How can a small helical protein grip a surface that offers both greasy side chains and exposed backbone, whose polar groups need partners once water is displaced? That is the problem posed by this site on the Tc1-like transposase DDE domain-containing protein from Cyanophyceae. All structures and binding effects described here come from computation, not measurement.

Target: MQAVSPENLIFIDEAGVNISLIRRLARATKGQRAHGTRPQKRSKNVSVIGAIGLKGIITKYSLLGATDGLTFEAFISQNLVPQLWEGACVVMDNCSIHKGGEIEKLIEAAGAKVIYLPPYSPDFSPIENCWSKIKSILRSIGARNYPDLAQAIEAAFKKVSLNDIRNWFTHCCYCTSLD

Starting binder: SMSMKELKAYFDRKFEAGRDEPPNDVWASAHKDAMDYYKAHPDNPDFQSDEAKREMFRYLFRLILKQVA

Here is the predicted structure of the unmutated complex.
């Protein structure tokens, strides 16, 4: 039996993103930026769950706050499983929220398999490169509220091309150059 | 100490012997064996560079991709 081809690999990961705050009253002075100013208000991160493969952005989901095991299971059952195909291979890091027994059952019932990356393997996860591009785009947009951030996230994902994903897979050594 | 070729052959045998075990258990055990081997042989330059570690990871990952196929 041949190994799973790269076209069947799906990488899943989570990233935290946040709104950009513009300080209207804060001014840089000679070496003193926040001298005597109030502390900057902290805002909650938005969690983004993404799934990518050589076919493109397979699915994504975002929520205000942190991801937990029940939220991840719902993402798998509602967002990922409808997009799976026979012979797909889902690859995720080895964190506890990814390892619920129902998650593997849901994926396997769709004819797919699960592989867990060992700890400290970011160089082997193309979705890390995707997060870098997404975050760069979000910094350029500079969304100042959560509705604008949600729109910015959608726009950023639309800028991820099939060529981007192939280059990231190649950089992570999952496929070879087409040349 | 083993050469890169000999270590790859060891892992070929490990995955064959584990073909009836859960694939992620075989994979986790293999990754641990590789890390333990690197620690036990700090003077062997074949395994201390990032390039060599990436090559072994790629080899082990191809083995798990064959086993889950």
């Amino acid at each position: 039996m041949q190994a799973v081809s790269p076209e069947n690999l799906i990488f899943i990961d989570e990233a935290g993103v946040n709104i950009s705050l513009i300080r209207r009253l804060a001014r840089a002075t000679k070496g003193q930026r926040a001298h005597g100013t109030r502390p900057q208000k902290r805002s909650k991160n938005v969690s983004v769950i993404g799934a990518i493969g050589l076919k493109g952005i397979i699915t994504k989901y975002s929520l205000l706050g942190a991801t937990d095991g029940l939220t991840f299971e719902a993402f798998i059952s509602q967002n990922l499983v409808p997009q799976l195909w026979e012979g797909a291979c889902v690859v995720m890091d080895n964190c506890s929220i990814h390892k619920g027994g129902e998650i593997e059952k849901l994926i396997e019932a769709a004819g797919a398999k699960v592989i867990y990356l060992p700890p400290y393997s970011p160089d082997f996860s193309p979705i890390e490169n995707c997060w870098s591009k997404i975050k760069s785009i979000l910094r350029s947009i500079g969304a100042r509220n959560y509705p604008d951030l949600a729109q910015a996230i959608e726009a950023a994902f639309k800028k991820v091309s099939l060529n981007d994903i192939r280059n990231w897979f190649t950089h992570c050594c999952y496929c070879t150059s087409l040349d | 100490s083993m050469s890169m070729k000999e270590l790859k052959a060891y892992f070929d045998r490990k995955f064959e012997a584990g073909r009836d075990e859960p694939p992620n258990d075989v994979w986790a055990s293999a990754h641990k064996d590789a890390m333990d081997y690197y620690k036990a042989h700090p003077d062997n330059p074949d395994f201390q560079s990032d390039e060599a570690k990436r090559e072994m990871f790629r080899y082990l990952f191809r083995l798990i991709l064959k086993q889950v196929a």

The 69-residue minibinder meets the target through its second and third helices. Each step mutates the incumbent, the best design so far, and is judged against it.

Step 1, N24A/F61T, sends predicted affinity down. In the incumbent, N24 on helix 2 hydrogen-bonds to the backbone of target V114 and Y116, while F61 on helix 3 lies against target I115 and Y174. Alanine cannot make those bonds and threonine offers less nonpolar surface, but the variant has no reliable placement, and the two effects cannot be separated.

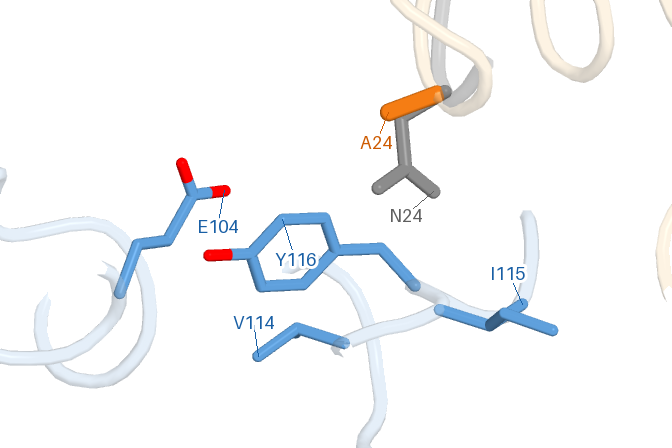
N24A, laid onto the earlier pose near target V114, I115 and Y116, with the old side chain gray, the new one orange and target residues blue. In every panel, a dashed line is a polar contact in that particular model; the description keeps to bonds found in a majority of the models.

The short version for step 2, N24R: far worse binding is expected. No dependable pose emerges. Asparagine's short amide can both donate and accept hydrogen bonds along a strand edge, an arrangement that the long, donor-only arginine probably cannot reproduce.

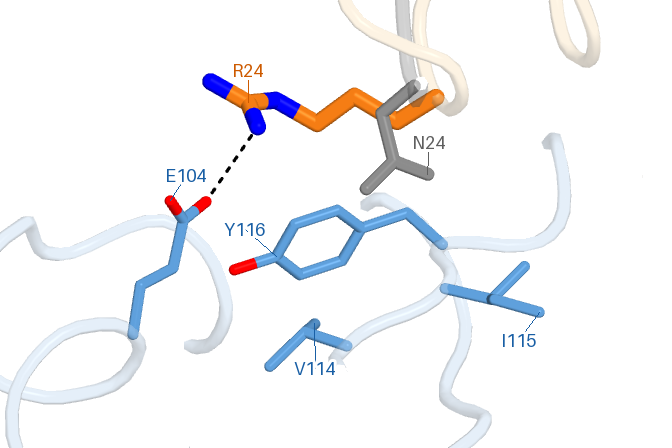
N24R beside target E104, V114, I115 and Y116.

With L65F installed in step 3, the binder is predicted to be far inferior. L65, late in helix 3, touches target A3 and V4 and shares a backbone hydrogen bond with V4. The variant's position is uncertain; a rigid ring may be too bulky for this close approach.

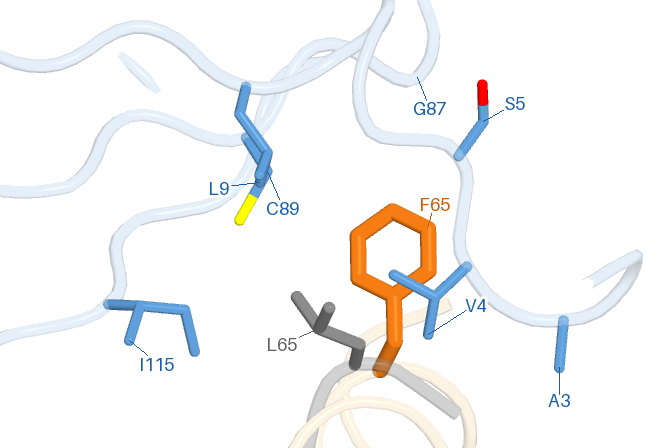
L65F near target A3, V4, L9 and I115.

In step 4, F61W lowers computed affinity. The binder can no longer be placed with confidence. Tryptophan keeps the aromatic character, so the space by target I115 and Y174 may suit phenylalanine's particular size and shape.

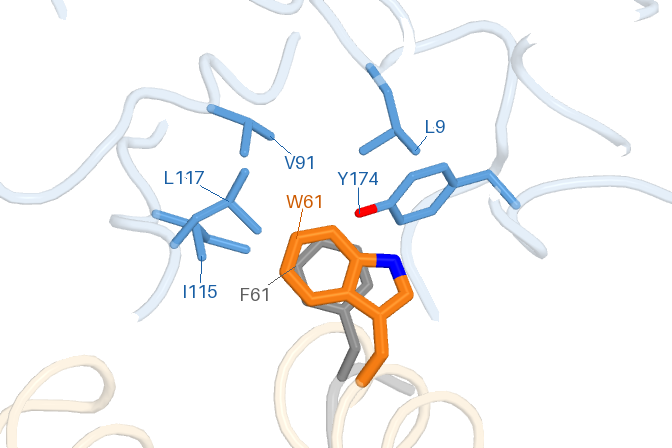
F61W among target L9, V91, I115, L117 and Y174.

Step 5, I64Q, comes down to much weaker predicted binding. Binder I64 in helix 3 rests against target I115. Glutamine puts a polar amide at this hydrocarbon contact and abandons isoleucine's branched shape; either could matter, and no trustworthy pose is available to decide.

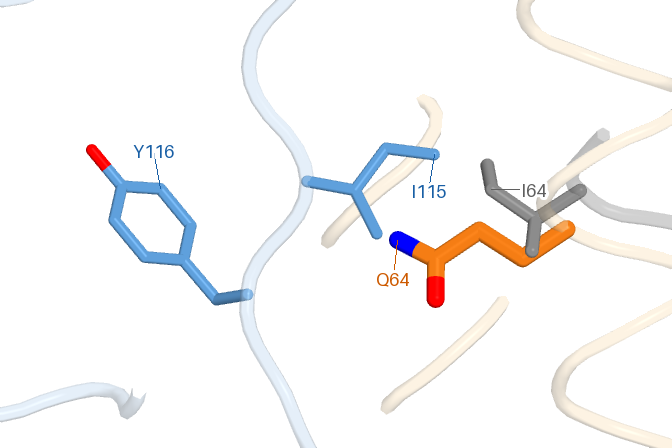
I64Q beside target I115 and Y116.

Carrying H31I in step 6, the binder is expected to be about equivalent. This helix 2 position touches target P118 with either side chain, suggesting that histidine's polar atoms are dispensable for that contact. The incumbent keeps H31.

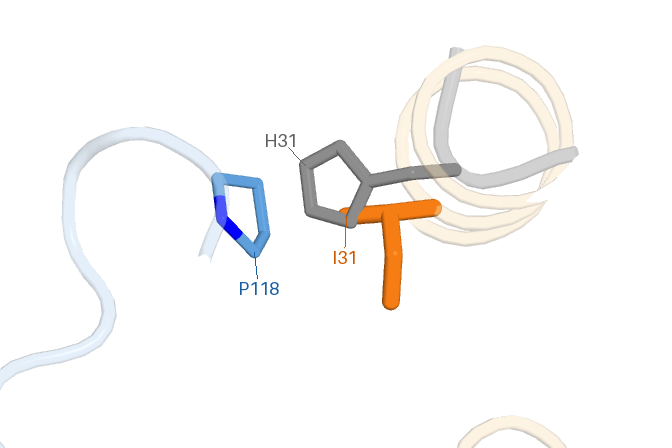
H31I beside target P118.

For step 7, R58G, predicted affinity stays roughly flat. Binder R58 in helix 3 leans on target C173, which glycine only grazes, and binder L65 also loses touch with target A3. Neither contact appears to contribute much. The starting design remains the incumbent.

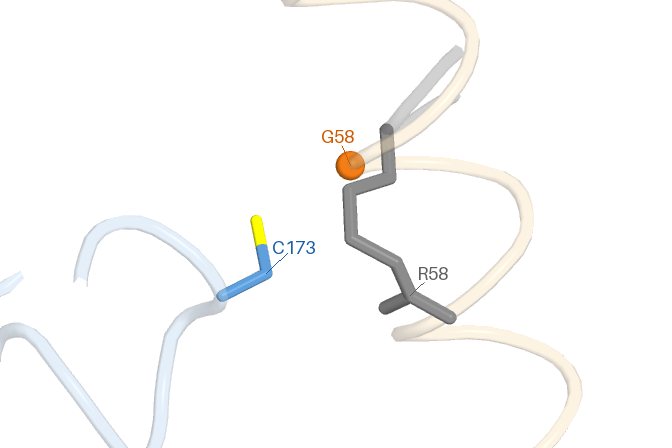
R58G beside target C173.

The forecast for step 8, N24W, is far worse binding. The model finds no convincing pose. As with arginine, a large side chain replaces the compact amide, and it presumably cannot preserve the bonds to the backbone of target V114 and Y116.

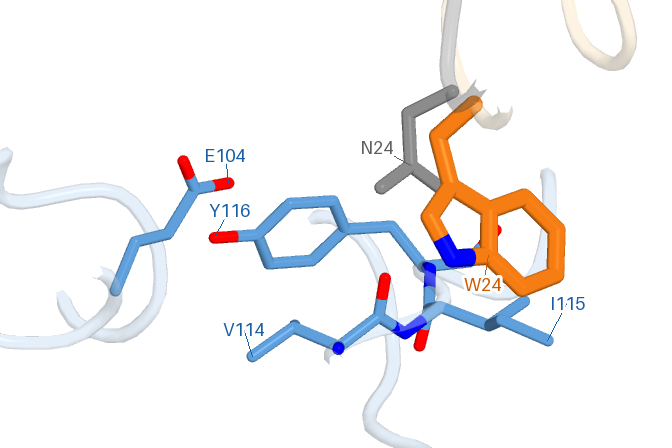
N24W, laid onto the earlier pose near target E104, V114, I115 and Y116.

With R54K/V68I installed in step 9, the binder is predicted to be superior. Both positions lie in helix 3. K54 retains arginine's contact with target F124 and its hydrogen bond to the backbone of target H171. I68, one carbon larger than valine, keeps target I115 and also reaches K113, while binder W27 gains contact with I115. Fuller coverage of the strand is a plausible cause, although neither mutation is tested alone. Both are carried forward.

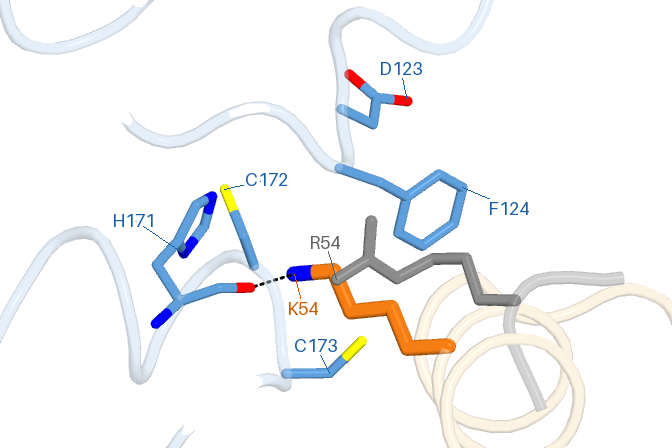
R54K near target D123, F124, H171 and C173.

Step 10, W27F, moves modelled affinity up. On helix 2, W27 contacts target I115 and P118 and hydrogen-bonds to the backbone of Y116. Phenylalanine gives up the bond but retains the nonpolar contacts, and binder N24 now touches I115 too. The smaller ring may let the helix settle more snugly against the strand. F27 joins the incumbent.

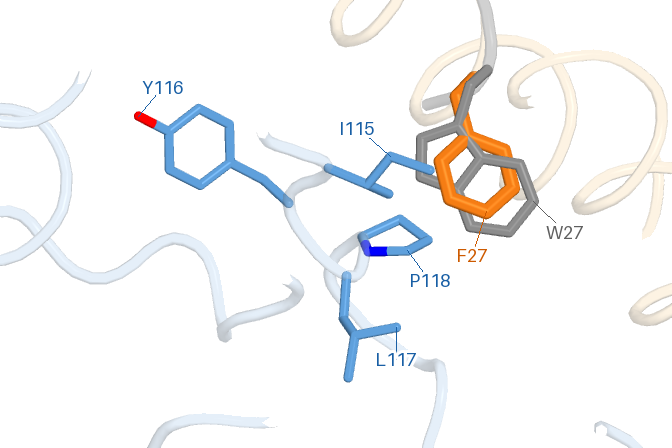
W27F alongside target I115, Y116, L117 and P118.

In brief, step 11, N24S/I64M, is expected to bind far worse. Serine is polar but probably too short to replace N24's bonds to target V114 and Y116, and methionine exchanges a branched contact with target I115 for a flexible one. The pose is unresolved, and neither mutation can be singled out.

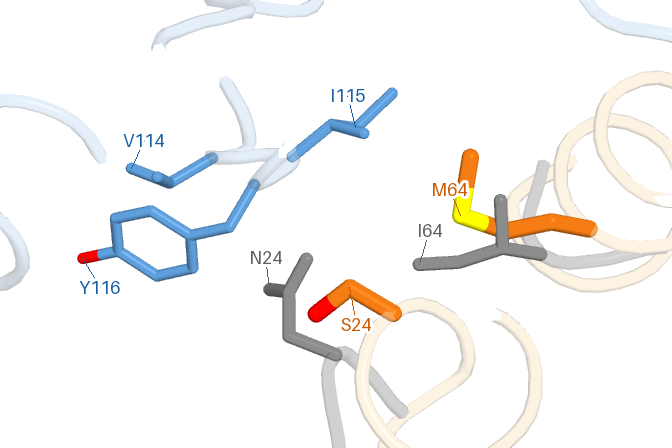
N24S/I64M near target V114, I115 and Y116.

Bearing F57I in step 12, the binder is predicted to be inferior. F57 in helix 3 contacts target F124 and C173; isoleucine keeps only F124, and the binder shifts. Binder K54 gains a salt bridge to target D123 but loses its bond to H171, while binder N24 and F61 part from target I115 and L9, respectively. The broad ring seems to help hold the whole interface in register.

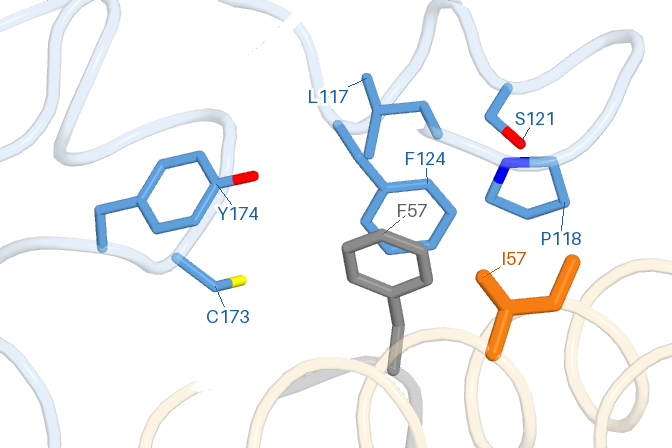
F57I among target L117, P118, F124, C173 and Y174.

In step 13, F27L drives computed affinity sharply down. Where phenylalanine rests on target I115 and P118, leucine only brushes the surface, and the pose moves. Binder K54 again trades target H171 for D123, and binder L65 loses target I115. Since tryptophan and phenylalanine both maintain contact here, an aromatic ring's reach appears more important than hydrophobicity alone.

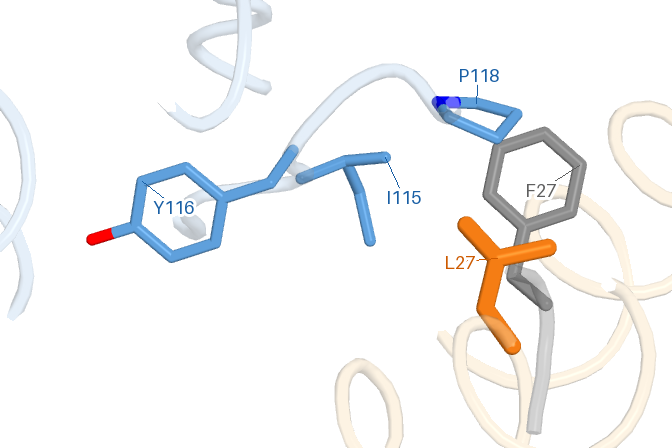
F27L near target I115, Y116 and P118.

The short version for step 14, F57R: far weaker binding is predicted. Arginine still touches target F124 and adds hydrogen bonds to S121 and the backbone of P119, while binder R58 forms a salt bridge with target D123. However, the binder shifts, and its N24 loses the bond to target V114 along with contact with I115 and Y116. The new polar interactions apparently cannot repay the loss of the ring and the disturbed strand contacts.

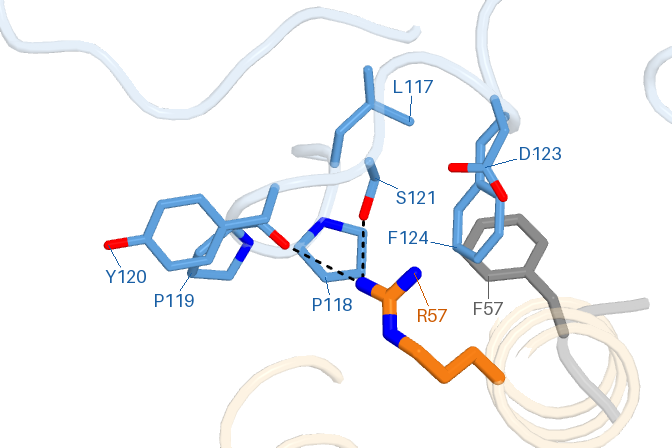
F57R near target P118, P119, S121, D123 and F124.

With H31F installed in step 15, the binder is expected to be superior. Histidine touches only target P118, whereas phenylalanine spans P118 and F124. Binder K53 also gains contact with F124 and a salt bridge to target D123, and binder F57 reaches target L117. Because isoleucine at 31 touches only P118 and brings no clear gain, the extension to F124 is a likely source of the benefit. F31 is carried forward.

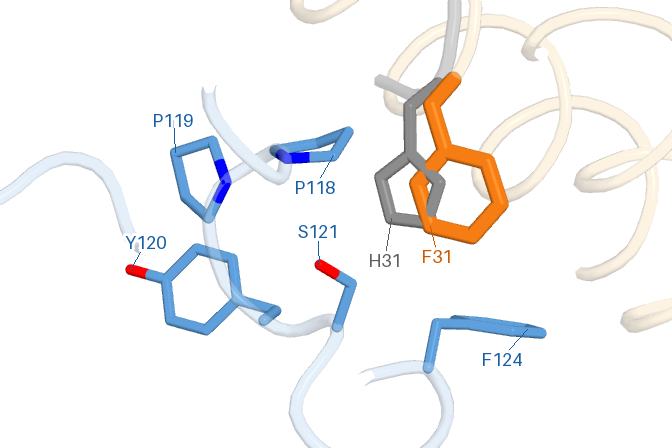
H31F near target P118, P119, S121 and F124.

For step 16, F31T/I64L, predicted affinity falls steeply. Threonine keeps target P118 but loses F124, while leucine still touches target I115. Binder K53 loses target D123 and F124, and binder F27 loses I115. This undoes contacts gained with F31, though the altered branching at 64 may share responsibility.

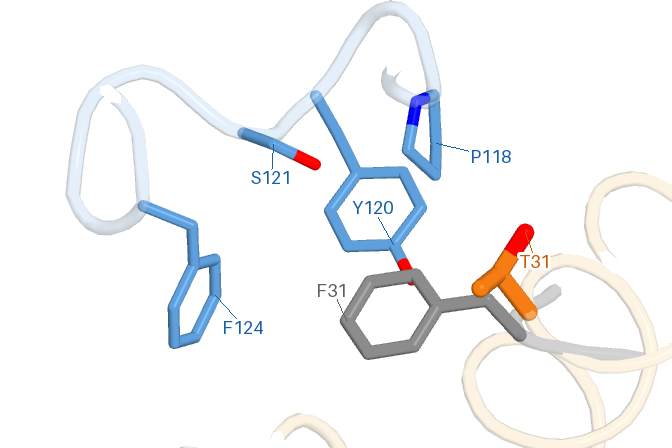
F31T near target P118, Y120, S121 and F124.

The best design overall is the incumbent from step 15, carrying W27F/H31F/R54K/V68I. It has a confidently modelled interface and is predicted to bind far better than the start.

Final binder: SMSMKELKAYFDRKFEAGRDEPPNDVFASAFKDAMDYYKAHPDNPDFQSDEAKKEMFRYLFRLILKQIA

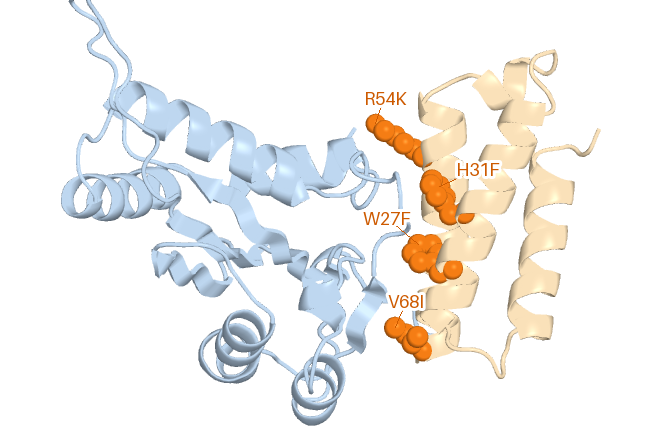
The final complex, with the target pale blue, the binder pale orange and side chains that differ from the start as orange spheres.

For this target, the predictions favor a compact polar anchor beside a well-fitted nonpolar face. The anchor is binder N24, bonded to the backbone of target V114 and Y116. Phenylalanine is preferred at binder positions 27, 31, 57 and 61: F27 covers target I115 and P118, F31 spans P118 and F124, F57 sits among L117, P118, F124, C173 and Y174, and F61 meets L9, I115 and Y174. The binder's branched aliphatic I64, L65 and I68 complete the cover over target I115. Its K53 pairs with target D123 and its K54 bonds to the backbone of H171, although K54 and I68 are supported only as a pair. Binder position 58 tolerates losing its side chain.

The predictions argue against replacing N24, enlarging F61 or L65, putting glutamine at 64, or removing the rings at 27 and 57. Added salt bridges and hydrogen bonds are not expected to help when they come at the cost of the binder's fit along the target strand.